Side-chain fit in a minibinder modelled against ribonuclease VapC

A shallow protein surface poses a chemical problem: a binder must cover its nonpolar groups without stranding nearby charges away from water. On the ribonuclease VapC from Pseudomonadota, the site considered here mixed leucine, methionine and tryptophan with serines and charged residues, spread over helices and a loop. The partner was a 63-residue minibinder. Both the complexes and the binding outcomes were computed predictions, and none was measured.

Target sequence: MSSFERAGYRALSGFLLDTNIVSGLAPSKLEASADFLTWLDRMDADGRIFLSVVSIHEIEKGIALLEHKGATAKVASLKAWLSGLVSMYDDKIISFDAQAAAIGGQLEAKALAAGHDPGMADAVIAGIAAAHELVVVTRNTKHFLPFGIAVLSPDEAATKGGPA

Starting binder sequence: MSAAEEAYQLQIEKLLIAKKNGANVLLTFIYALRFLYIIFAGDDDDDDDDFLNDDDDDDRRRR

Folding the sequences together gives this model.
């Protein structure tokens, strides 16, 4: 497959999971619905699921904070889970480069000018998504609306962006 | 290494091998680690569920 995609010319959307979606898959939490997990598995089999380094950073921080609290058994499971996830996704974990940073800065300024305060982590994720033409999947769709990028909740993905 | 840690690592190694051989392993990975967690750590999650409930409790101050 060259740079010319099939019939769609890069028509197929990829999905960038926000940190709260990824953390909802953790063994101590598992908050995802069966319908969302079915959709996720289907999209992952097609190579359409991506993660960001922001999420890896945030999850590692959360596990480390739990370790400081002394939750040893839970920490062991979460460390194993995160290590396995990183190994499975490898090249599907998108780095934060200068192009995504510039786009994210522009999106953050747009949101601030419209009276919102989205925060840097969401702006970085939005910049990555825009630079790679990905749809953000998140439980907090309202946080991403000010950026004017494509976003879906888990329920929307499972019903509207699913089998079709 | 504890028995729990050994069980987690063995399961992950098996799934990575299966993935290298072309299998779709995501759901198996999610459910297998959930199952092992219930066995070794118990399903008592209300006191520690905030490890990443909103990308850190107050880190963004108002995500």

The starting binder served as the initial working design. The first design combined p.Lys19Leu and p.Phe51Trp. Lys19, in the binder's first helix, had rested on target Met88, while Phe51, in its looping tail, had touched target Ser23, Ala26, Gly62, Leu66 and Leu78. Once these changes were adopted, the binder was predicted to bind much more loosely. No reliable pose emerged, so the loss could not be assigned to the missing charge or the larger ring.

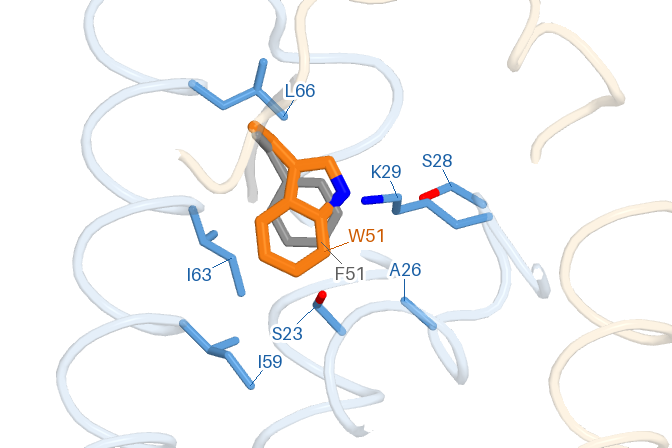
The p.Phe51Trp change near target Ser23, Ala26, Ile63 and Leu66, with the old side chain gray, the new one orange and target residues blue. Here and below, any dashes link polar atoms that lie close in one sampled model; the text counts only contacts that most of the models share.

The change p.Leu27Ala shortened a residue in the binder's second helix that had lain against target Leu37 and Asp41. Engineered into the working design, it loosened predicted binding. Alanine retained only the contact with Asp41, and its lone methyl group probably covered too little surface.

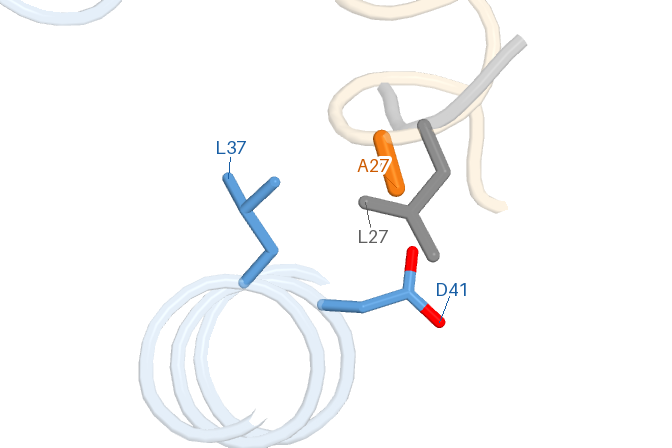
The p.Leu27Ala change beside target Leu37 and Asp41.

Further along that helix, p.Leu33Gly removed a side chain that had packed on target Trp81. Incorporating it greatly reduced the computed affinity. Glycine merely grazed target Pro27, and contacts along the binder's first helix were rearranged. A new salt bridge from binder Lys19 to target Asp44 did not compensate. The likely costs were an uncovered tryptophan and glycine's tendency to destabilize helices.

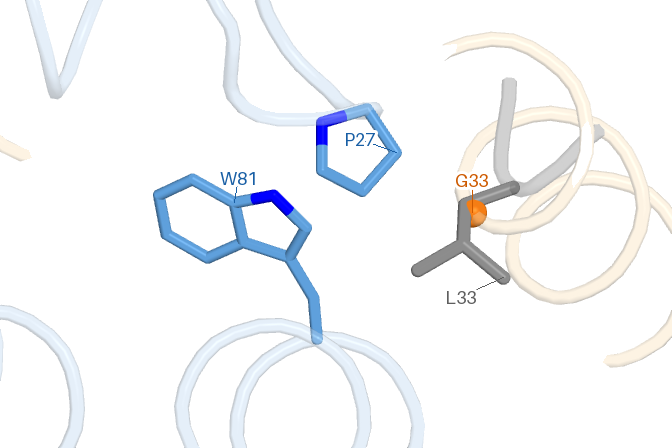
The p.Leu33Gly change beside target Pro27 and Trp81.

The next design, p.Leu27Val, returned to the binder leucine facing target Leu37 and Asp41. With this change, predicted engagement was essentially preserved, and the working design stayed in place. Valine met target Leu40 and Asp41, while binder Lys19 gained a hydrogen bond to the backbone of target Met88. Taken with the alanine result, this suggested that position 27 needed some nonpolar bulk, though not necessarily contact with Leu37.

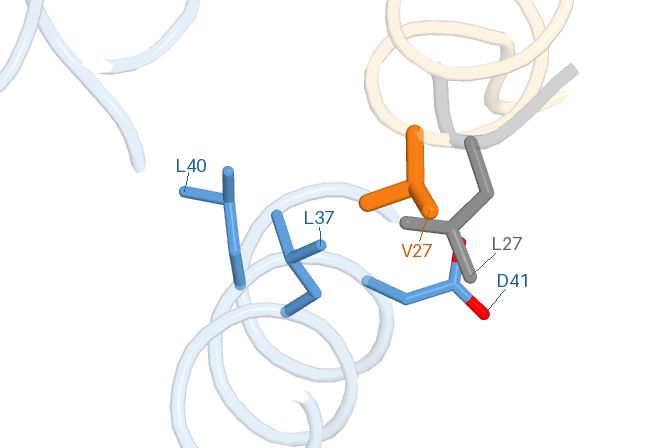
The p.Leu27Val change among target Leu37, Leu40 and Asp41.

In p.Phe29Met, a flexible chain replaced a ring of the binder's second helix that had sat against target Trp81, Gly84, Leu85 and Met88. The computed result was far weaker binding. The variant could not be placed with confidence, leaving no contacts to interpret. A glycine leaves a hollow on a helix face, and the flat ring may have filled the one at Gly84 as methionine could not.

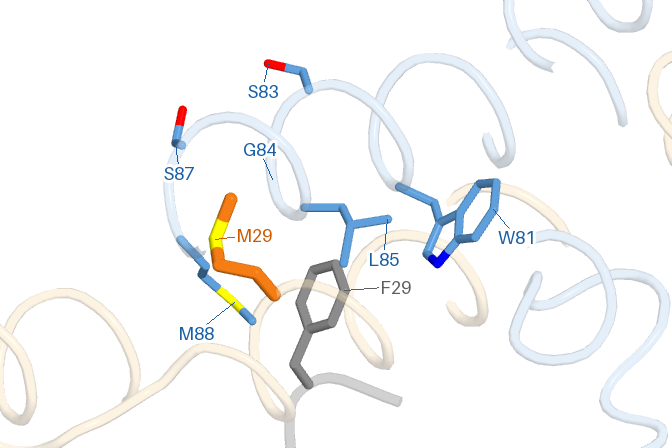
The p.Phe29Met variant laid onto the earlier pose, with target Trp81, Gly84, Leu85 and Met88.

The change p.Leu33Met lengthened the binder residue that had touched target Trp81. Set against the working design, this variant was a stronger predicted binder, and it became the new working design. Methionine kept Trp81 and also reached target Pro27 and Ala80. Its longer, unbranched chain probably covered more of this nonpolar patch, and sulfur generally packs well against aromatic rings.

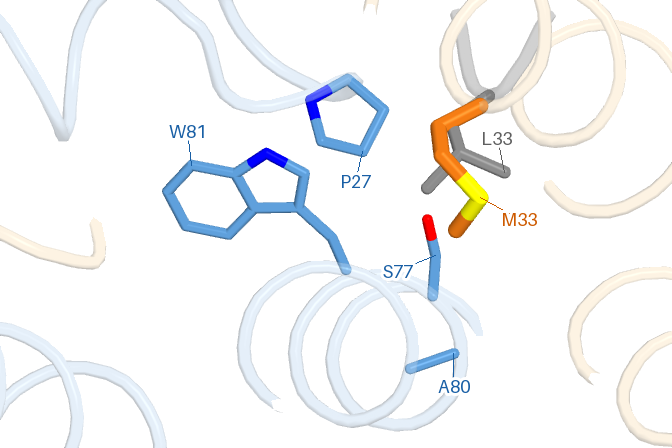
The p.Leu33Met change among target Pro27, Ser77, Ala80 and Trp81.

In the binder's tail, p.Phe51Leu replaced a ring that now lay against target Gly62, Ile63, Leu66 and Leu78. Once it was adopted, the modelled binder held the target about as before. Leucine touched only Ile63 and Leu78, so the ring's broader coverage apparently contributed little. The change was not retained.

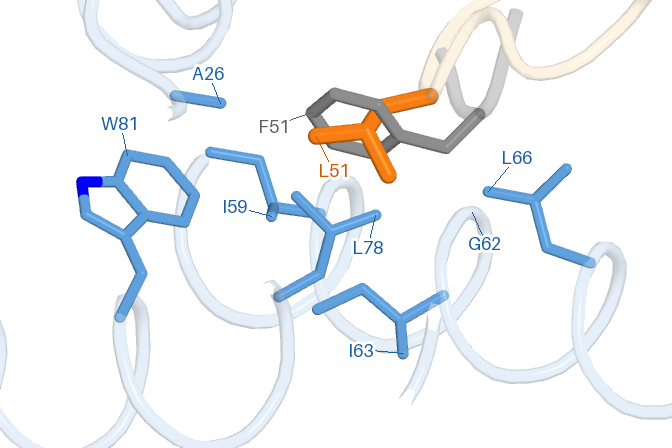
The p.Phe51Leu change near target Gly62, Ile63, Leu66 and Leu78.

Another design paired p.Tyr8Leu with p.Leu52Tyr. Tyr8, in the binder's first helix, had covered target Ala76, Ser77 and Ala80, and Leu52, in the tail, had touched target Ser23. Together, the changes loosened predicted binding. Leu8 lost Ala76, and binder Met33 lost Ala80. Tyr52 met target Thr19, Asn20 and Ser23, and its backbone hydrogen-bonded to target Lys29. Poorer helix packing may have outweighed these gains in the tail, but neither change was tested alone.

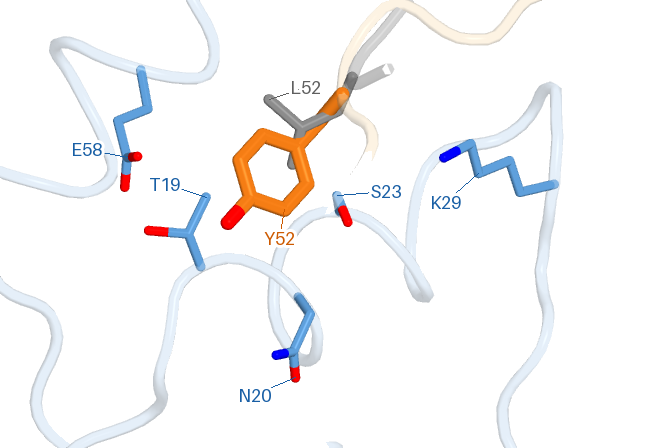
The p.Leu52Tyr change near target Thr19, Asn20, Ser23 and Lys29.

The pair p.Phe51Tyr and p.Arg63Glu added a hydroxyl to the binder ring facing target Gly62, Ile63, Leu66 and Leu78, and reversed the terminal charge. Arg63 had bridged to target Asp122 in the starting model but had no stable partner in the working design. Incorporating both left computed affinity about the same, and neither was kept. Tyr51 touched Gly62 and Leu66, while Glu63 remained unengaged, consistent with a loosely held tail.

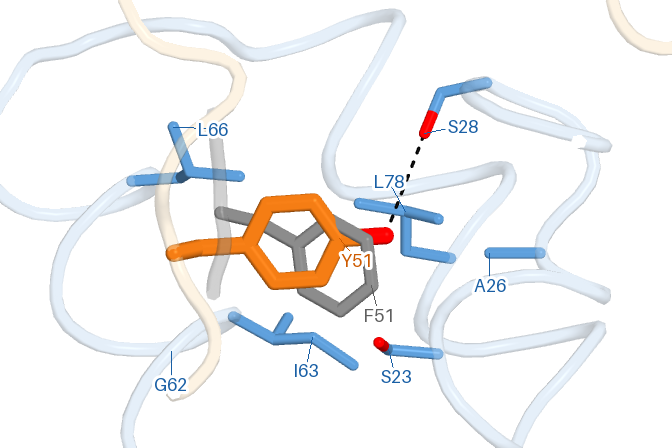
The p.Phe51Tyr change near target Gly62, Ile63, Leu66 and Leu78.

Next came p.Met33Tyr with p.Arg61Met. Binder Met33 had spanned target Pro27, Ala80 and Trp81, whereas Arg61, in the tail, had made no lasting contact. When the binder took on both, its predicted engagement was preserved, and the working design stood. Tyr33 kept Ala80 and Trp81 but not Pro27, and Met61 found no partner. Binder Tyr8 gained a hydrogen bond to target Ser77 as some packing elsewhere lapsed. Position 33 thus seemed to accept a ring that covered Ala80 and Trp81.

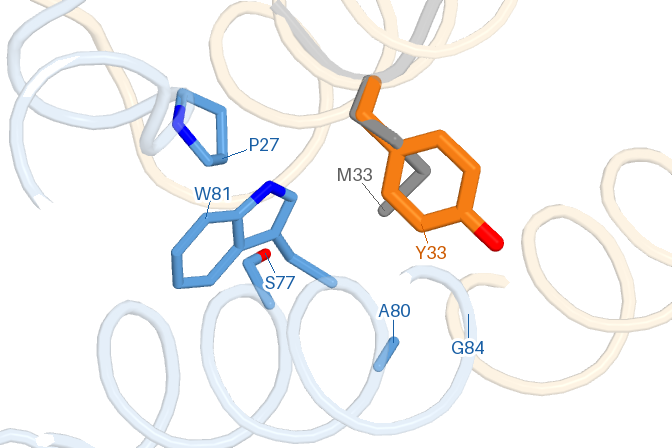
The p.Met33Tyr change among target Pro27, Ala80 and Trp81.

The change p.Arg63Lys kept the positive charge on the binder's unengaged terminal residue. The computed outcome was essentially unaltered binding, and the change was set aside. Lysine formed a salt bridge with target Asp122, but an ion pair on a mobile terminus may barely repay the cost of shedding water and holding the chain still.

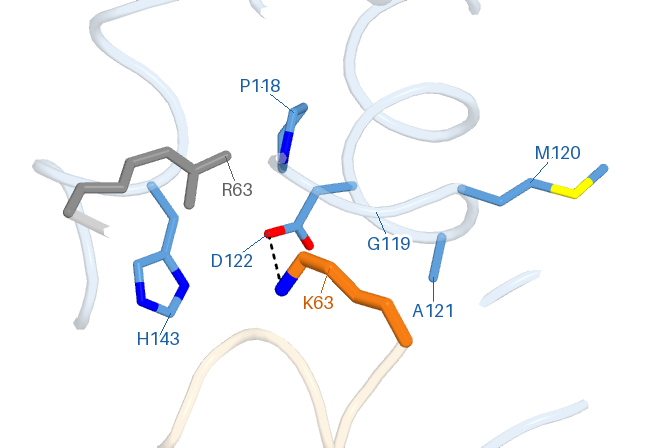
The p.Arg63Lys change near target Asp122 and His143, with the old binder laid onto the new pose.

The changes p.Leu16Ile and p.Arg34Asn affected both binder helices. Leu16 had packed on target Ser87 and Met88. Arg34 had lain along target Pro27 and Leu30 and hydrogen-bonded to the Pro27 backbone. Against the working design, this variant was a weaker predicted binder. Ile16 lost Met88, while Asn34 bonded to the backbone of target Ser28 but gave up arginine's packing. Either loss of coverage could have been responsible, and a new salt bridge from binder Asp50 to target Lys69 did not make up for it.

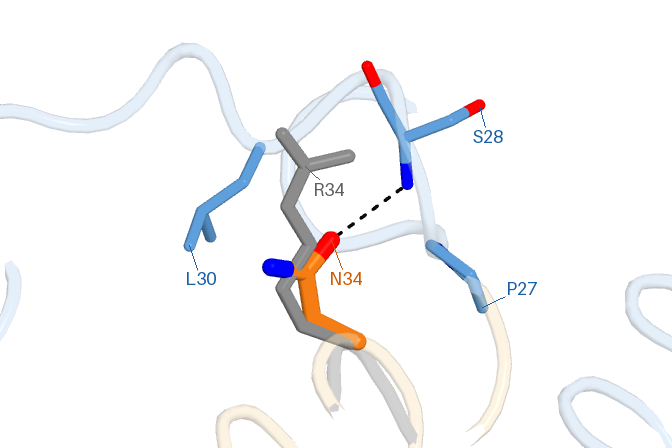
The p.Arg34Asn change beside target Pro27, Ser28 and Leu30.

In the acidic stretch of the binder's tail, p.Asp50Glu accompanied p.Asp54Ser. Asp50 had formed a salt bridge with target Lys29, and Asp54 had lacked a regular partner. Once both were adopted, the binder was expected to bind much as before, and neither was carried forward. Glu50 lost the bridge and only brushed target Leu66, while Ser54 stayed free. This ion pair, too, appeared dispensable.

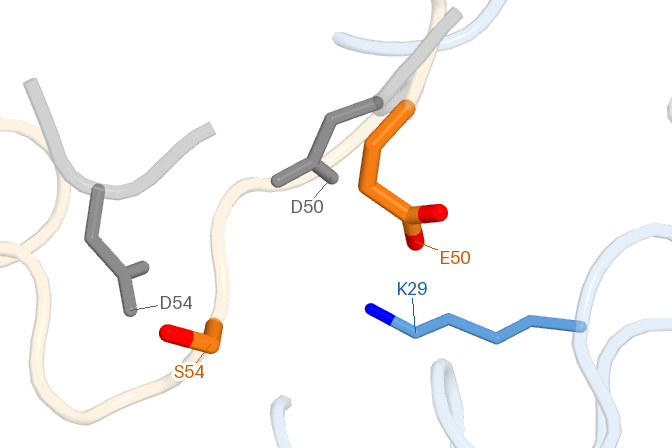
The p.Asp50Glu and p.Asp54Ser changes, shown with target Lys29.

The following design joined p.Ile12Met and p.Phe29Leu. Ile12, in the binder's first helix, had touched target Ala80 and Gly84, next to the patch where binder Phe29 met target Trp81, Gly84, Leu85 and Met88. Engineered into the working design, the pair sharply loosened predicted binding. The pose shifted, with Met12 keeping only Gly84 and Leu29 only Trp81 and Met88. Loss of the ring was a plausible cause, given the result with methionine at 29, although the change at 12 could have contributed.

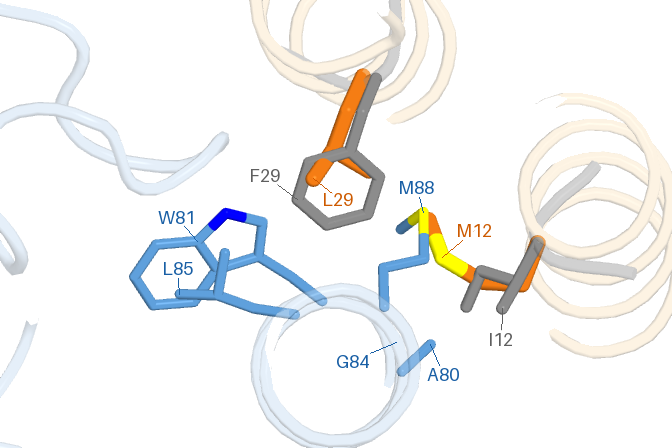
The p.Phe29Leu and p.Ile12Met changes against target Ala80, Trp81, Gly84, Leu85 and Met88.

Toward the end of the binder's second helix, p.Tyr37His was combined with p.Ala41Val. Tyr37 had packed on target Pro27, Ser28, Lys74 and Ser77, and Ala41 on target Ala73. Incorporating both boosted computed affinity, and this became the working design. In a shifted pose, His37 kept the tyrosine's neighbours and added a hydrogen bond to Ser77, while Val41 reached Lys74 as well as Ala73. A compact polar ring plausibly suited the serine, and valine the hydrocarbon stem of the lysine, but their separate contributions were unresolved.

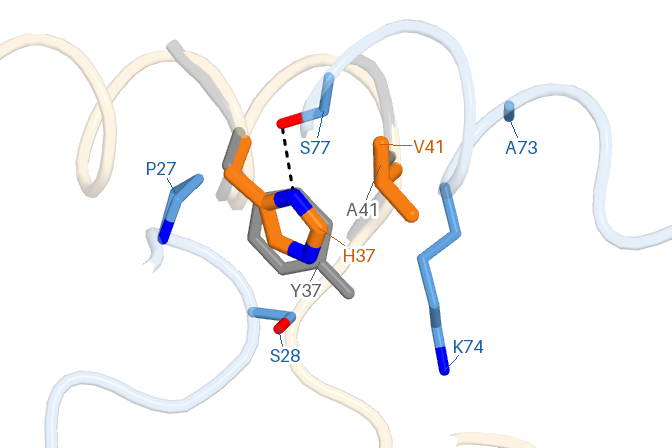
The p.Tyr37His and p.Ala41Val changes near target Pro27, Ser28, Ala73, Lys74 and Ser77.

The change p.Tyr31His altered another ring of the same binder helix, one resting on target Leu30 and Leu37. When the binder took it on, engagement was predicted to be preserved, and the working design remained. Histidine scarcely reached either leucine, suggesting that close packing there was not essential.

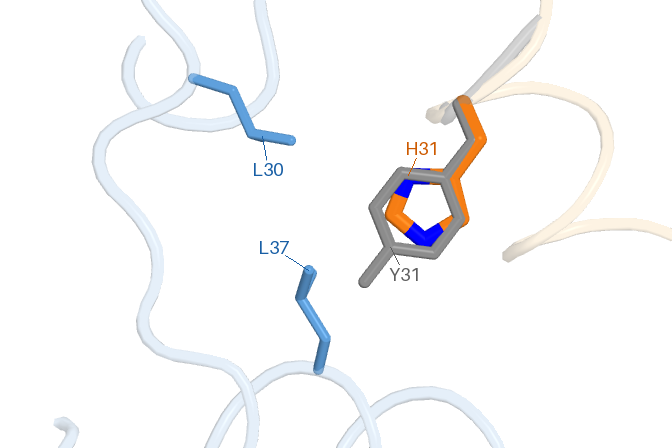
The p.Tyr31His change beside target Leu30 and Leu37.

A further design carried p.Ala32Lys and p.Asp58Glu. Ala32, in the binder's second helix, had made no consistent target contact, and Asp58, in the tail, had only skimmed target Lys142 and His143. The computation gave about the same binding, and the pair was not kept. Neither new residue engaged the target, probably because both faced solvent. Binder Met33 lost its contact with target Pro27 without evident cost.

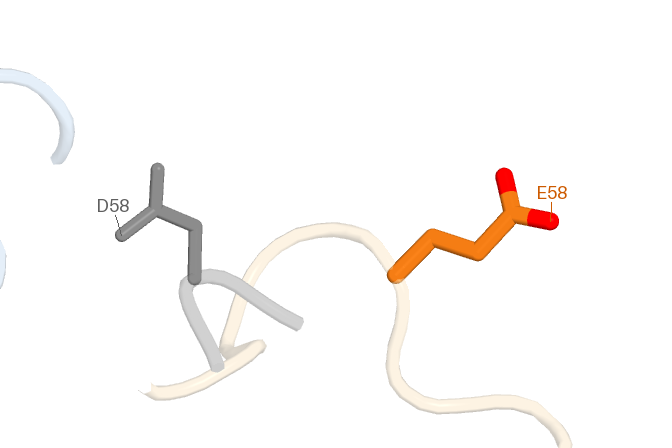
The p.Asp58Glu change, with the old binder laid onto the new pose and no target residue close enough to be drawn.

The change p.Phe29Ile put a branched aliphatic group in place of the binder ring packed on target Trp81, Gly84, Leu85 and Met88. Set against the working design, this variant was a far weaker predicted binder. The pose moved and isoleucine retained only Met88, although binder Leu26 picked up target Tyr89. As with methionine and leucine here, nonpolar character apparently could not substitute for the ring's breadth and flatness.

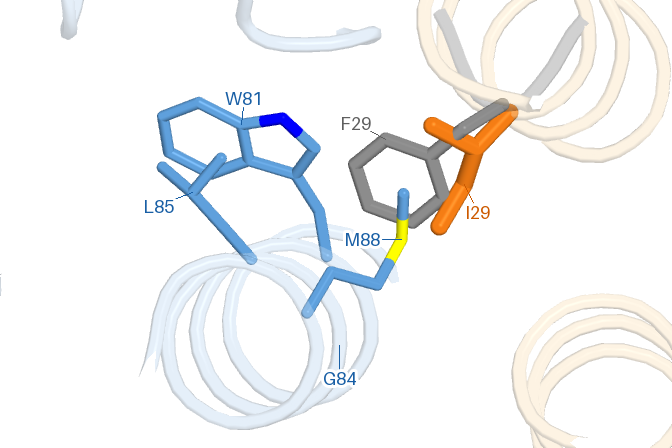
The p.Phe29Ile change against target Trp81, Gly84, Leu85 and Met88.

The best design overall therefore carried p.Leu33Met, p.Tyr37His and p.Ala41Val. It was predicted to bind better than the starting binder, through a confidently modelled interface.

Final binder sequence: MSAAEEAYQLQIEKLLIAKKNGANVLLTFIYAMRFLHIIFVGDDDDDDDDFLNDDDDDDRRRR

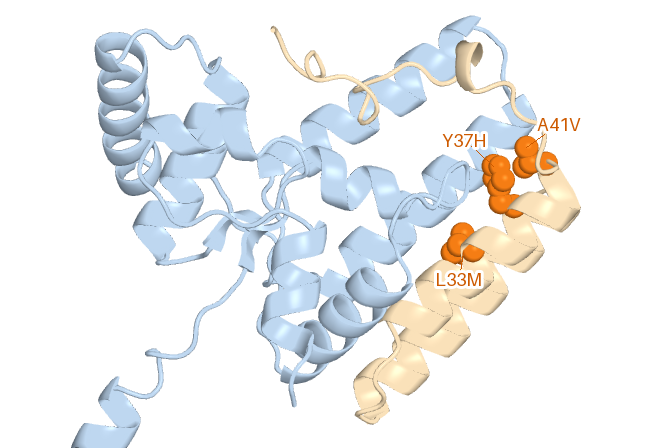
The final complex, with the target pale blue, the binder pale orange and side chains that differ from the start as orange spheres.

The predictions favored an interface carried by the binder's helices. Position 29 called for phenylalanine against target Trp81, Gly84, Leu85 and Met88, though no other ring was tried. Position 33 favored a long or broad side chain, methionine or tyrosine, over target Ala80 and Trp81, and position 27 needed the bulk of leucine or valine near target Asp41. Histidine at 37 and valine at 41 were favored as a pair beside target Ala73, Lys74 and Ser77. Binder Tyr8, Ile12, Leu16, Lys19 and Arg34 seemed worth keeping, although each was changed only alongside another residue.

The predictions argued against nonaromatic residues at binder position 29, glycine at 33 and alanine at 27. Positions 31 and 32 appeared tolerant, and adjusting charges or salt bridges in the tail brought no computed benefit. What this target seemed to reward was close shape matching around Trp81, with a suitable polar partner at the edge of that patch.